# A nanobody against a Dabb family protein, edit by edit

A loop tyrosine, in a site it shared with helical valines and glutamates, was the landmark of this target, a Dabb family protein from Bacillota. All structures and binding effects described here were computed, and only experiments could confirm them.

Target sequence: MMVKHLVSWKFKPELSEEQKAAVAAEFNERLQAVKAVAEGVVDVKVIAPPLPTSSADIVLDSTFVSAEALAAYQVHPGHVEAVGVCVKPYLTDRTCCDYECE

Starting nanobody: QVQLQESGGGLVQAGGSLRLSCAASGRTSGTYAMGWYRQAPGKERELVATIYYLGLTEYADSVRGRFTIARDNAKNTVYLQMNSLNPEDTAVYYCNADIFDRRRGEFEDYWGQGTQVTVSS

This is the structural model for those sequences.
């Protein structure tokens, strides 16, 4: 069974549209670099913006071969750095859903 | 291996302005936030202003609208423009940088030695 790690946020209200785009691009770039070296990462997508029907501003849609791979990915130094650089200063209202999939 | 050098402090009359600067040197790749804290006699050190890697700024309520933080990425230097100074702004001002340590996998804070700002009435 594979694992989906689906996370969503809102941008802090003081961000400009240019800053929102820069945050999303930087976050995606850093997470793709982690995917390139971490084992068991099937896919990582940063979606900004999602469709207009969404309540969130930015979504991380990621897939792992196992829960163990997800756990290892989350503590990977590249992931820790990406969160500190891109998430903590700019994003709020985190919601996370992890589930098994085919 | 990271050093922060503050400058620009001094004595100024109330209503005046000062501009502080802080230059970072050493292994500064991975610097993701820089900022200023201050400590007045008998008080705890408090945040004044922070600027993050992608340009977001934060200010203490007591300085909002009077102080402006800016960064020169080419010089790895952060500035604090302090306008409309009053005696309550008198303090030692410390530069702070938050830098990712790849060996430990953690962010660590670095501090300058401080620069005195004195506002006379």
């Amino acid at each position: 069974m594979m694992v989906k790690h689906l996370v969503s946020w809102k941008f802090k209200p003081e961000l400009s549209e240019e800053q929102k785009a820069a945050v999303a691009a930087e976050f995606n770039e850093r997470l793709q670099a982690v995917k390139a070296v971490a084992e068991g990462v099937v896919d990582v997508k940063v979606i900004a913006p999602p469709l207009p029907t969404s309540s969130a501003d930015i979504v991380l849609d990621s897939t792992f071969v196992s829960a163990e791979a997800l756990a290892a990915y989350q503590v990977h130094p590249g992931h820790v750095e990406a969160v500190g650089v891109c998430v903590k200063p700019y994003l709020t209202d985190r919601t996370c859903c992890d589930y098994e999939c085919e | 291996q990271v050093q922060l050098q503050e400058s620009g402090g001094g004595l100024v009359q109330a209503g005046g302005s000062l501009r502080l600067s802080c230059a970072a040197s050493g292994r500064t790749s991975g610097t993701y936030a820089m900022g200023w804290y201050r400590q007045a006699p008998g008080k705890e050190r408090e945040l004044v202003a922070t600027i993050y890697y992608l340009g977001l700024t934060e200010y203490a309520d007591s300085v909002r609208g009077r102080f402006t933080i800016a960064r020169d990425n080419a010089k790895n230097t952060v500035y604090l423009q302090m306008n409309s100074l009053n005696p309550e702004d008198t303090a030692v001002y410390y530069c702070n940088a938050d830098i990712f340590d790849r060996r430990r996998g953690e962010f660590e804070d670095y501090w300058g030695q401080g620069t005195q700002v004195t506002v006379s009435s």

Residues were numbered sequentially along each chain, not by an antibody scheme. The landmark tyrosine, target Y90, met the binder's CDR2 loop, while CDR1 and CDR3 lay against the target helix running from P77 to V85. Each mutant was made from the working design, the best so far, and compared with it.

## CDR2 and the helix contacts

The first mutant carried L56I, at a CDR2 leucine that rested against target E14, L15 and Y90. The predicted effect was negative. Isoleucine kept L15 and Y90 but lost E14, perhaps because branching nearer the backbone put its bulk in a less useful place.

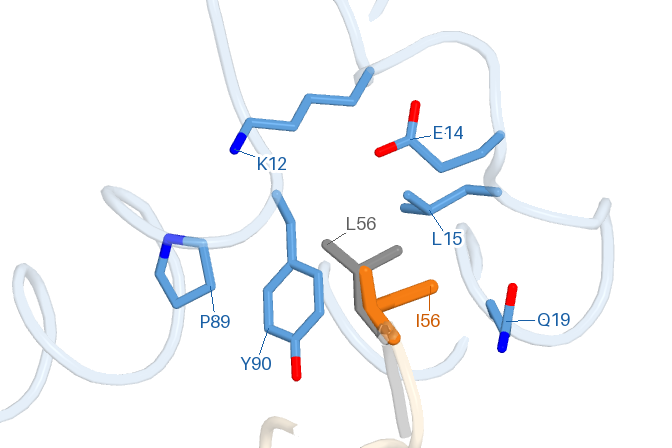
L56I beside target E14, L15 and Y90, with the old side chain gray, the new one orange and target residues blue. The close-ups each come from a single predicted structure, whose polar contacts are dashed; a bond that most other predictions lack is treated as absent in the text.

Y53F/L54F/F107S changed CDR2 and CDR3 together. Binder Y53 had touched target V85, L54 had sat among target V23, E26 and Y90, and F107 had covered target E81 and G84. A large predicted loss followed. The nanobody could no longer be placed reliably, and this mutant alone could not show which edit was responsible.

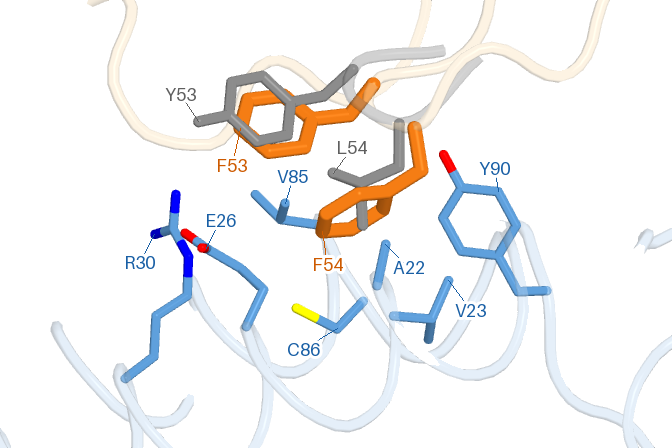
L54F and Y53F with target V23, E26, V85 and Y90.

Y32Q/Y53W/F100Q altered a ring in each loop. Binder Y32 had hydrogen-bonded to target E81 and, like Y53, leaned on target V85, while F100 had lain across target P77, V80 and E81. The predicted effect was strongly negative, with no dependable binding geometry. The flexible, polar glutamines may have been poor substitutes for flat rings, though the tryptophan could also have contributed.

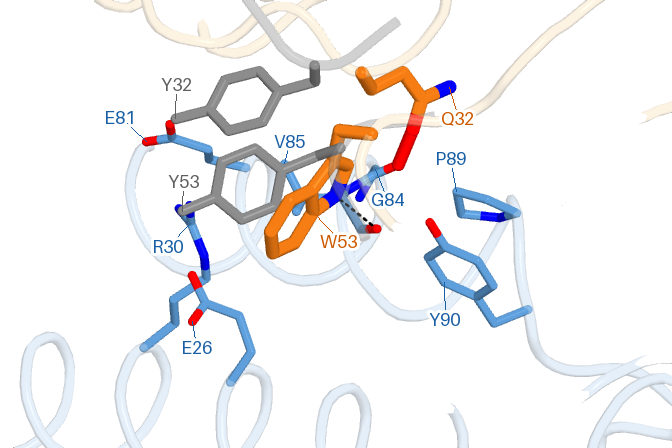
Y53W and Y32Q near target E81, V85 and Y90.

## CDR3 along the helix

F107S edited only the binder phenylalanine over target E81 and G84. That was enough for a large predicted loss, and the complex became uncertain. Glycine has no side chain, so G84 probably offered a flat stretch of helix that a ring could cover and a small serine could not. This edit alone could have explained the result of Y53F/L54F/F107S.

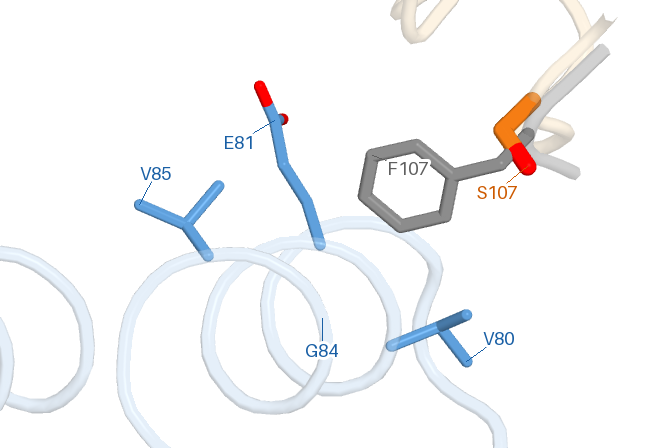
F107S laid onto the working design's pose, with target E81, G84 and V85.

R102S shortened a CDR3 arginine that only grazed target E81. Predicted binding was essentially unchanged, and the arginine stayed. Serine merely brushed target P77, suggesting that this position contributed little in the starting design.

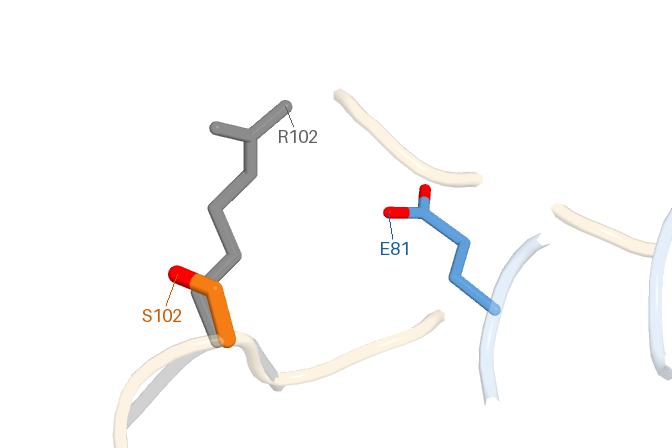
R102S beside target E81.

F100Y added a hydroxyl to the binder ring lying on target P77, V80 and E81. The predicted loss was large, and no trustworthy placement emerged. A polar group can be costly beside nonpolar proline and valine, but there were no reliable contacts against which to check that idea.

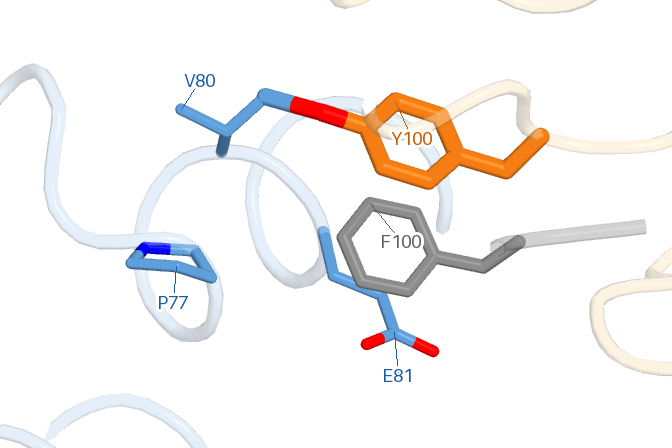
F100Y with target P77, V80 and E81.

## The patch between target V23 and Y90

L54I/R102L/F107G combined edits to the CDR2 leucine against target V23, E26 and Y90, the arginine near target E81, and the ring over target G84. The predicted effect was sharply negative, leaving the binding mode unresolved. Removal of the binder's F107 ring was a likely cause, given F107S, although the other edits were not tested separately.

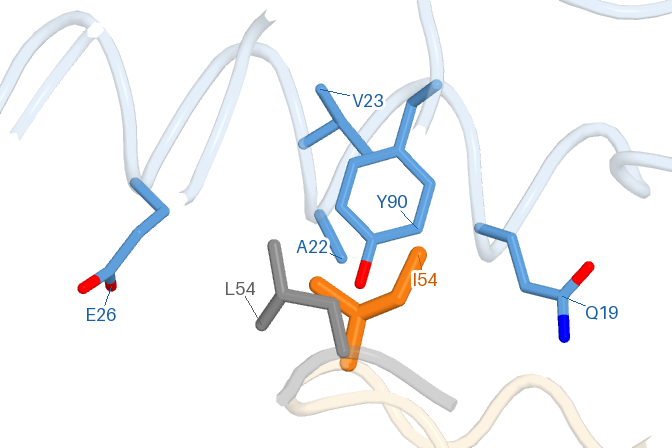
L54I among target A22, V23, E26 and Y90.

L54F exchanged that same binder leucine, which also made a backbone hydrogen bond with target Y90, for an aromatic residue. This brought a predicted gain, and the mutant became the working design. Phenylalanine kept the old contacts, reached target A22 and added a backbone hydrogen bond with target Q19. The broader ring probably filled this largely nonpolar patch more completely. The same edit had been part of Y53F/L54F/F107S, a reminder that a helpful change can be masked by its companions.

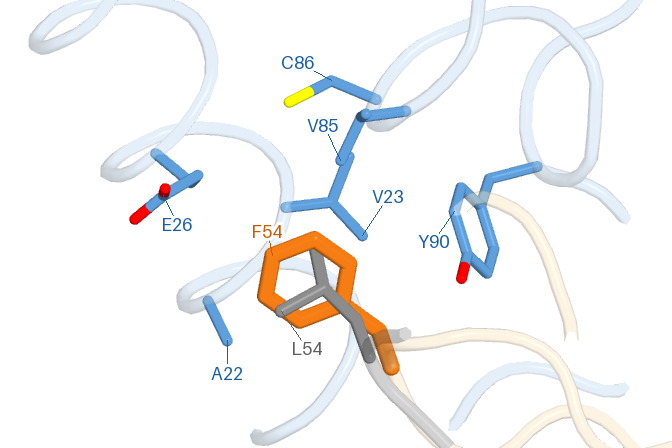
L54F among target A22, V23, E26 and Y90.

## The target P89–Y90 loop and its neighboring helix

In the new working design, binder Y53 made a backbone hydrogen bond with target Y90, G105 skimmed target V80, and F107 touched target E81, G84 and V85. Editing them as Y53D/G105E/F107Q produced a large predicted loss and no credible complex. New acids may have been unwelcome near the target's glutamates, and the ring at binder position 107 was gone again.

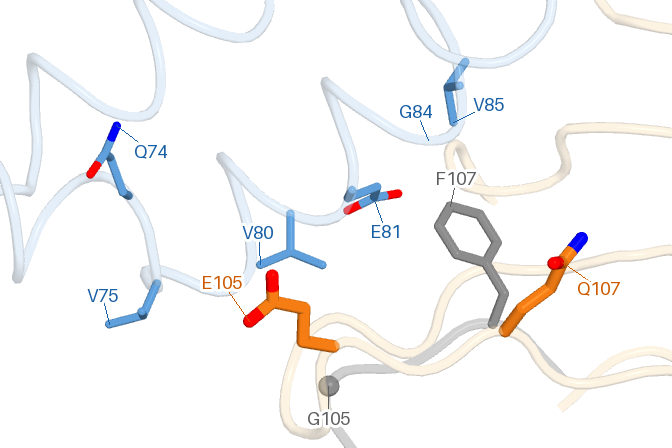
F107Q and G105E laid onto the working design's pose, near target V80, E81, G84 and V85.

Y52I/F54W/R102L replaced the binder tyrosine on target P89 and Y90, the new phenylalanine beside target A22 and V23, and the arginine, which by now formed a salt bridge with target E81. The predicted effect was heavily negative, and the nanobody had no well-defined position. Tryptophan might have outgrown a patch that suited phenylalanine, but the removal of the tyrosine or the salt bridge could equally have mattered.

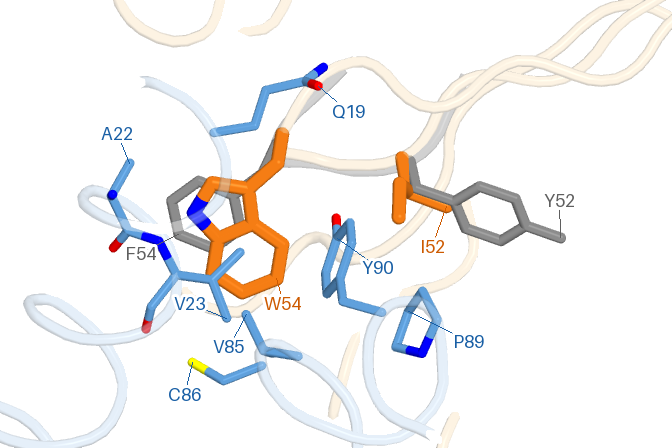
F54W and Y52I laid onto the working design's pose, with target A22, V23, P89 and Y90.

Y52W/Y53W/F107H swapped rings for other rings. The CDR2 tyrosines had contacted the target's P89–Y90 loop, and binder F107 had covered the helix around target G84. The result was a large predicted loss, with no placement firm enough to interpret. Aromatic character alone seemed insufficient, perhaps because tryptophan was too bulky or histidine too small and polar.

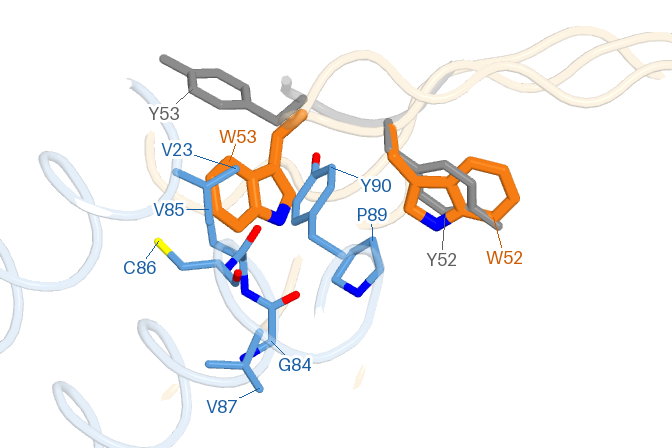
Y53W and Y52W laid onto the working design's pose, near target V85, P89 and Y90.

## CDR1 and the charges at target E26, R30 and E81

S29L/T31D/Y53K changed two CDR1 residues and one in CDR2. Binder S29 and T31 had made only glancing contact with target E81 and V85, respectively, while Y53 had its backbone hydrogen bond with target Y90. The predicted effect was positive, and all three edits joined F54 in the working design.

Binder D31 formed a salt bridge with target R30, and binder K53 formed one with target E26, whereas L29 had no lasting contact. Matching neighboring target charges with their opposites was the likely benefit, though no edit was isolated. The gain came despite apparent costs: D31 lay near the like charges of target E26 and E81, K53 lay near target R30, and binder Y52 lost contact with target Y90.

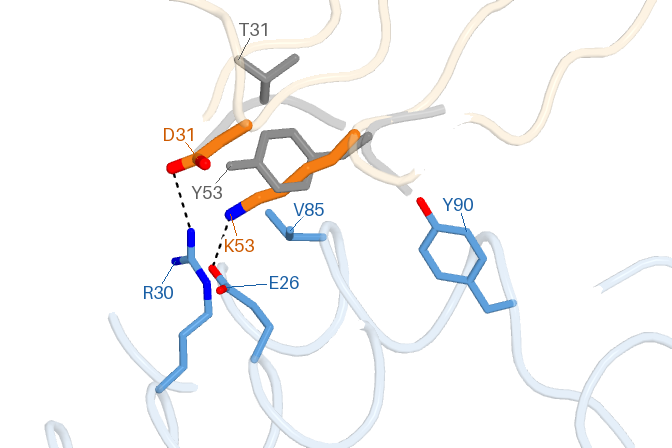
Y53K and T31D with target E26, R30, V85 and Y90.

Y32D/F100H/R102L edited binder residues surrounding target E81: the tyrosine that hydrogen-bonded to it, the phenylalanine that pressed against it and the arginine that paired with its charge. A steep predicted loss resulted, without a reliable model of the complex. Stripping E81 of these partners while putting another acid nearby plausibly undermined the helix side of the interface.

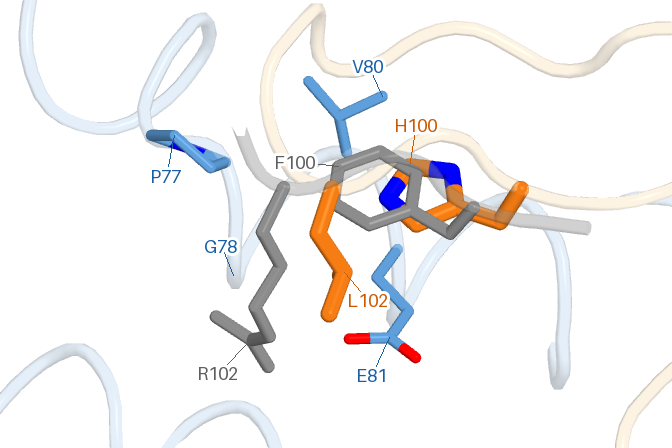
F100H and R102L near target P77, V80 and E81.

## The target E14–L15 loop and the P77–V85 helix

Y32L/L56F/F100T spanned the site. Binder Y32 had engaged target E81 and V85, L56 had touched target E14, L15 and Y90, and F100 had covered target P77, V80 and E81. The predicted effect was strongly negative, and the new contacts could not be determined. Leucine could not supply the tyrosine's hydrogen bond and threonine offered less surface than a ring, so the loss did not necessarily implicate L56F.

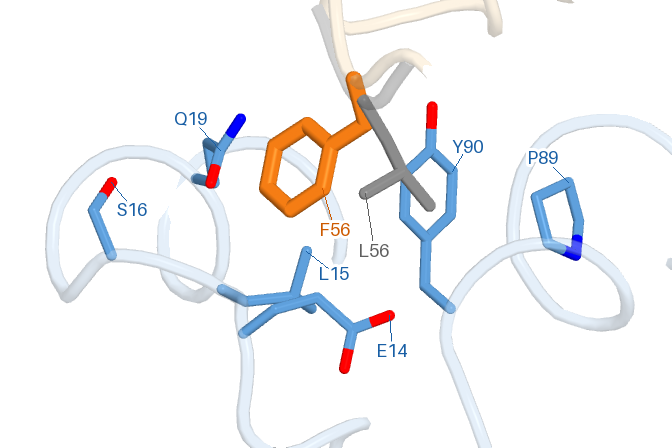
L56F laid onto the working design's pose, with target E14, L15 and Y90.

Y52F/L56Y/F100Y took the hydroxyl off the binder ring on target P89 and placed tyrosines at the positions facing target L15 and V80. This gave a predicted loss, even though the contacts grew. Binder F52 added target Y90, Y56 added target K12, and Y100 kept its packing while hydrogen-bonding to the backbone of target P77.

These contacts did not explain the result. They did show that a tyrosine could fit at binder position 100 in this model, so a simple clash was an inadequate explanation for F100Y earlier.

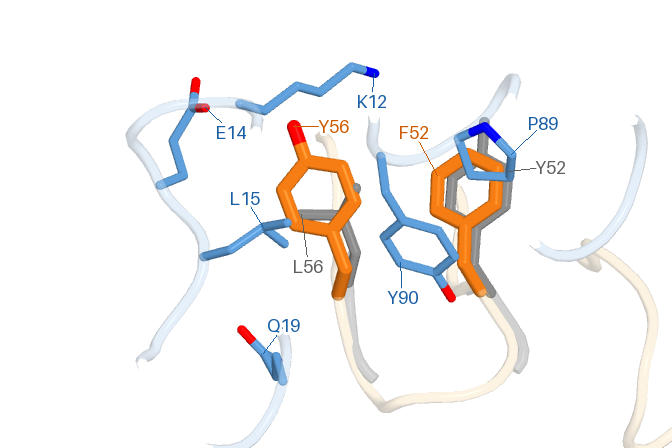
L56Y and Y52F with target K12, E14, L15, P89 and Y90.

## CDR3 around target E81 and G84

F107Y put a hydroxyl on the binder ring covering target E81 and G84. The predicted effect was about neutral, and the working design kept phenylalanine. Tyrosine preserved the packing and hydrogen-bonded to the backbone of target E81 and V85, while binder Y32 lost contact with V85. The new bonds may only have repaid that loss and the cost of taking the hydroxyl out of water.

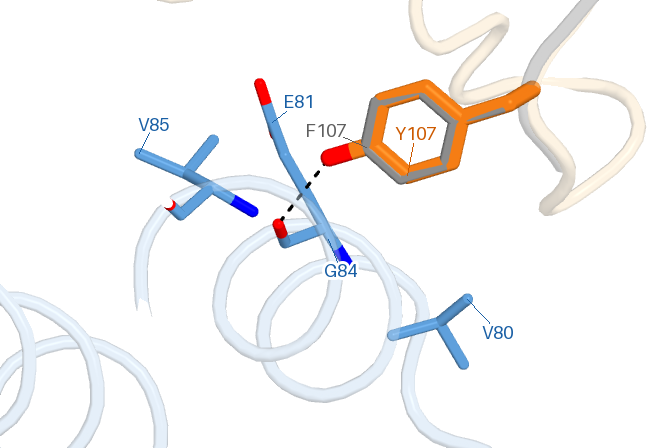
F107Y beside target E81, G84 and V85.

Y52H/R102A/F107Y repeated that edit alongside changes to the binder tyrosine on target P89 and the arginine paired with target E81. Here the predicted loss was large. Binder H52 touched target P89 and Y90, but A102 only brushed target P77. Binder Y107 kept target G84 and the bond to V85's backbone without engaging E81, and Y32 again left target V85.

Because F107Y alone had been neutral, suspicion fell on the other edits or on the combination. The earlier tolerance of R102S did not clear R102A, since the arginine had formed no salt bridge at that stage.

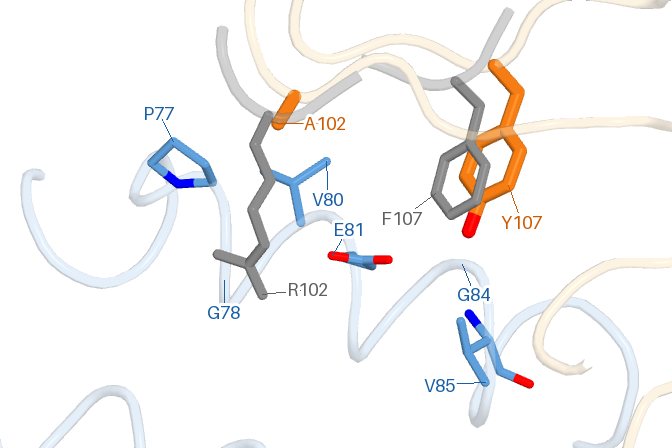
F107Y and R102A with target P77, E81, G84 and V85.

E58I/F100L/R102L introduced aliphatic side chains in place of a CDR2 glutamate that grazed target K12, the ring on target P77, V80 and E81, and the arginine bridging to E81. The predicted effect was severely negative. Neither binder I58 nor L102 held a steady contact, and L100 reached only target E81.

Elsewhere, binder Y32 gained packing against target E81, F107 reached target V80, and D31 was no longer close to target E81. These adjustments apparently could not offset the missing ring and salt bridge.

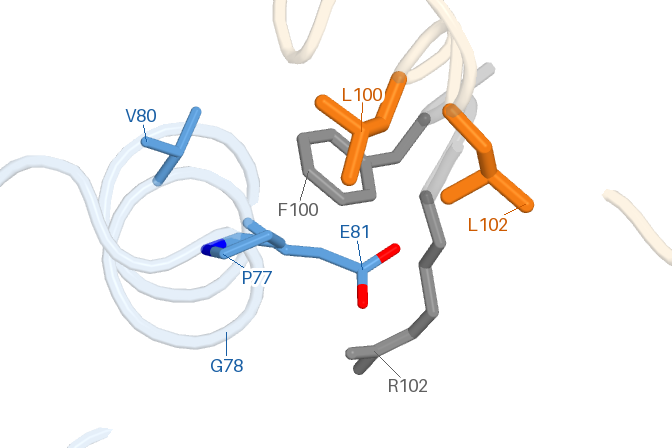
F100L and R102L near target P77, G78, V80 and E81.

## CDR2 against the target loops

D31E/Y52R/L56M lengthened the binder acid paired with target R30 and replaced both the tyrosine on target P89 and the leucine on target E14, L15 and Y90. It ended in a large predicted loss. Binder E31 kept the same charged neighbors and R52 still touched target P89, but M56 lost target L15 and Y32 lost target V85. Poorer nonpolar packing may have contributed, though these modest changes did not fully explain the size of the loss.

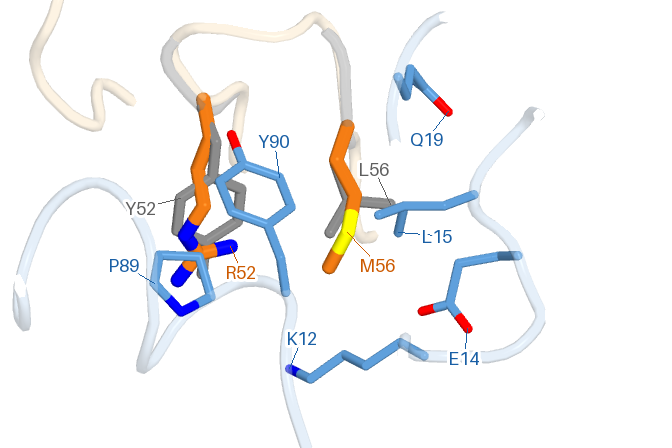
L56M and Y52R with target E14, L15, P89 and Y90.

## The whole interface

The best design overall was the working design carrying S29L/T31D/Y53K/L54F. It showed a large predicted gain over the starting nanobody, and its interface was modelled with confidence.

Final nanobody: QVQLQESGGGLVQAGGSLRLSCAASGRTLGDYAMGWYRQAPGKERELVATIYKFGLTEYADSVRGRFTIARDNAKNTVYLQMNSLNPEDTAVYYCNADIFDRRRGEFEDYWGQGTQVTVSS

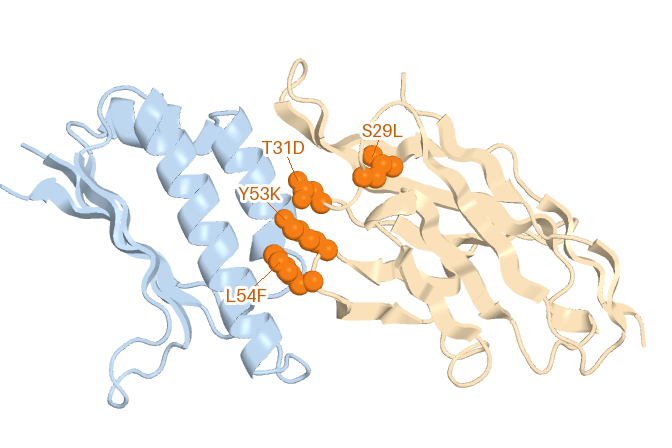
The whole final complex, with the target pale blue, the binder pale orange and side chains that differ from the start as orange spheres.

On the CDR2 side, the predictions favored phenylalanine at binder position 54, against target A22, V23, E26 and Y90; this was the only gain traced to a single edit. Nothing tested improved on binder Y52 against target P89 or binder L56 against target E14, L15 and Y90, where even isoleucine gave a predicted loss. Nearby, the predictions favored complementary charges, introduced as a group: aspartate at binder position 31 for target R30 and lysine at 53 for target E26.

Along the P77–V85 helix of the target, they favored phenylalanine at binder position 100, phenylalanine or tyrosine at 107, and binder Y32 and R102 as polar partners for target E81, although support for those last two came from combined edits. They argued against shrinking these rings, adding a hydroxyl at position 100, or assuming that extra contacts meant stronger binding. In these models, the target preferred well-fitted rings on its flat and nonpolar surfaces, with opposite charges beside its charged residues.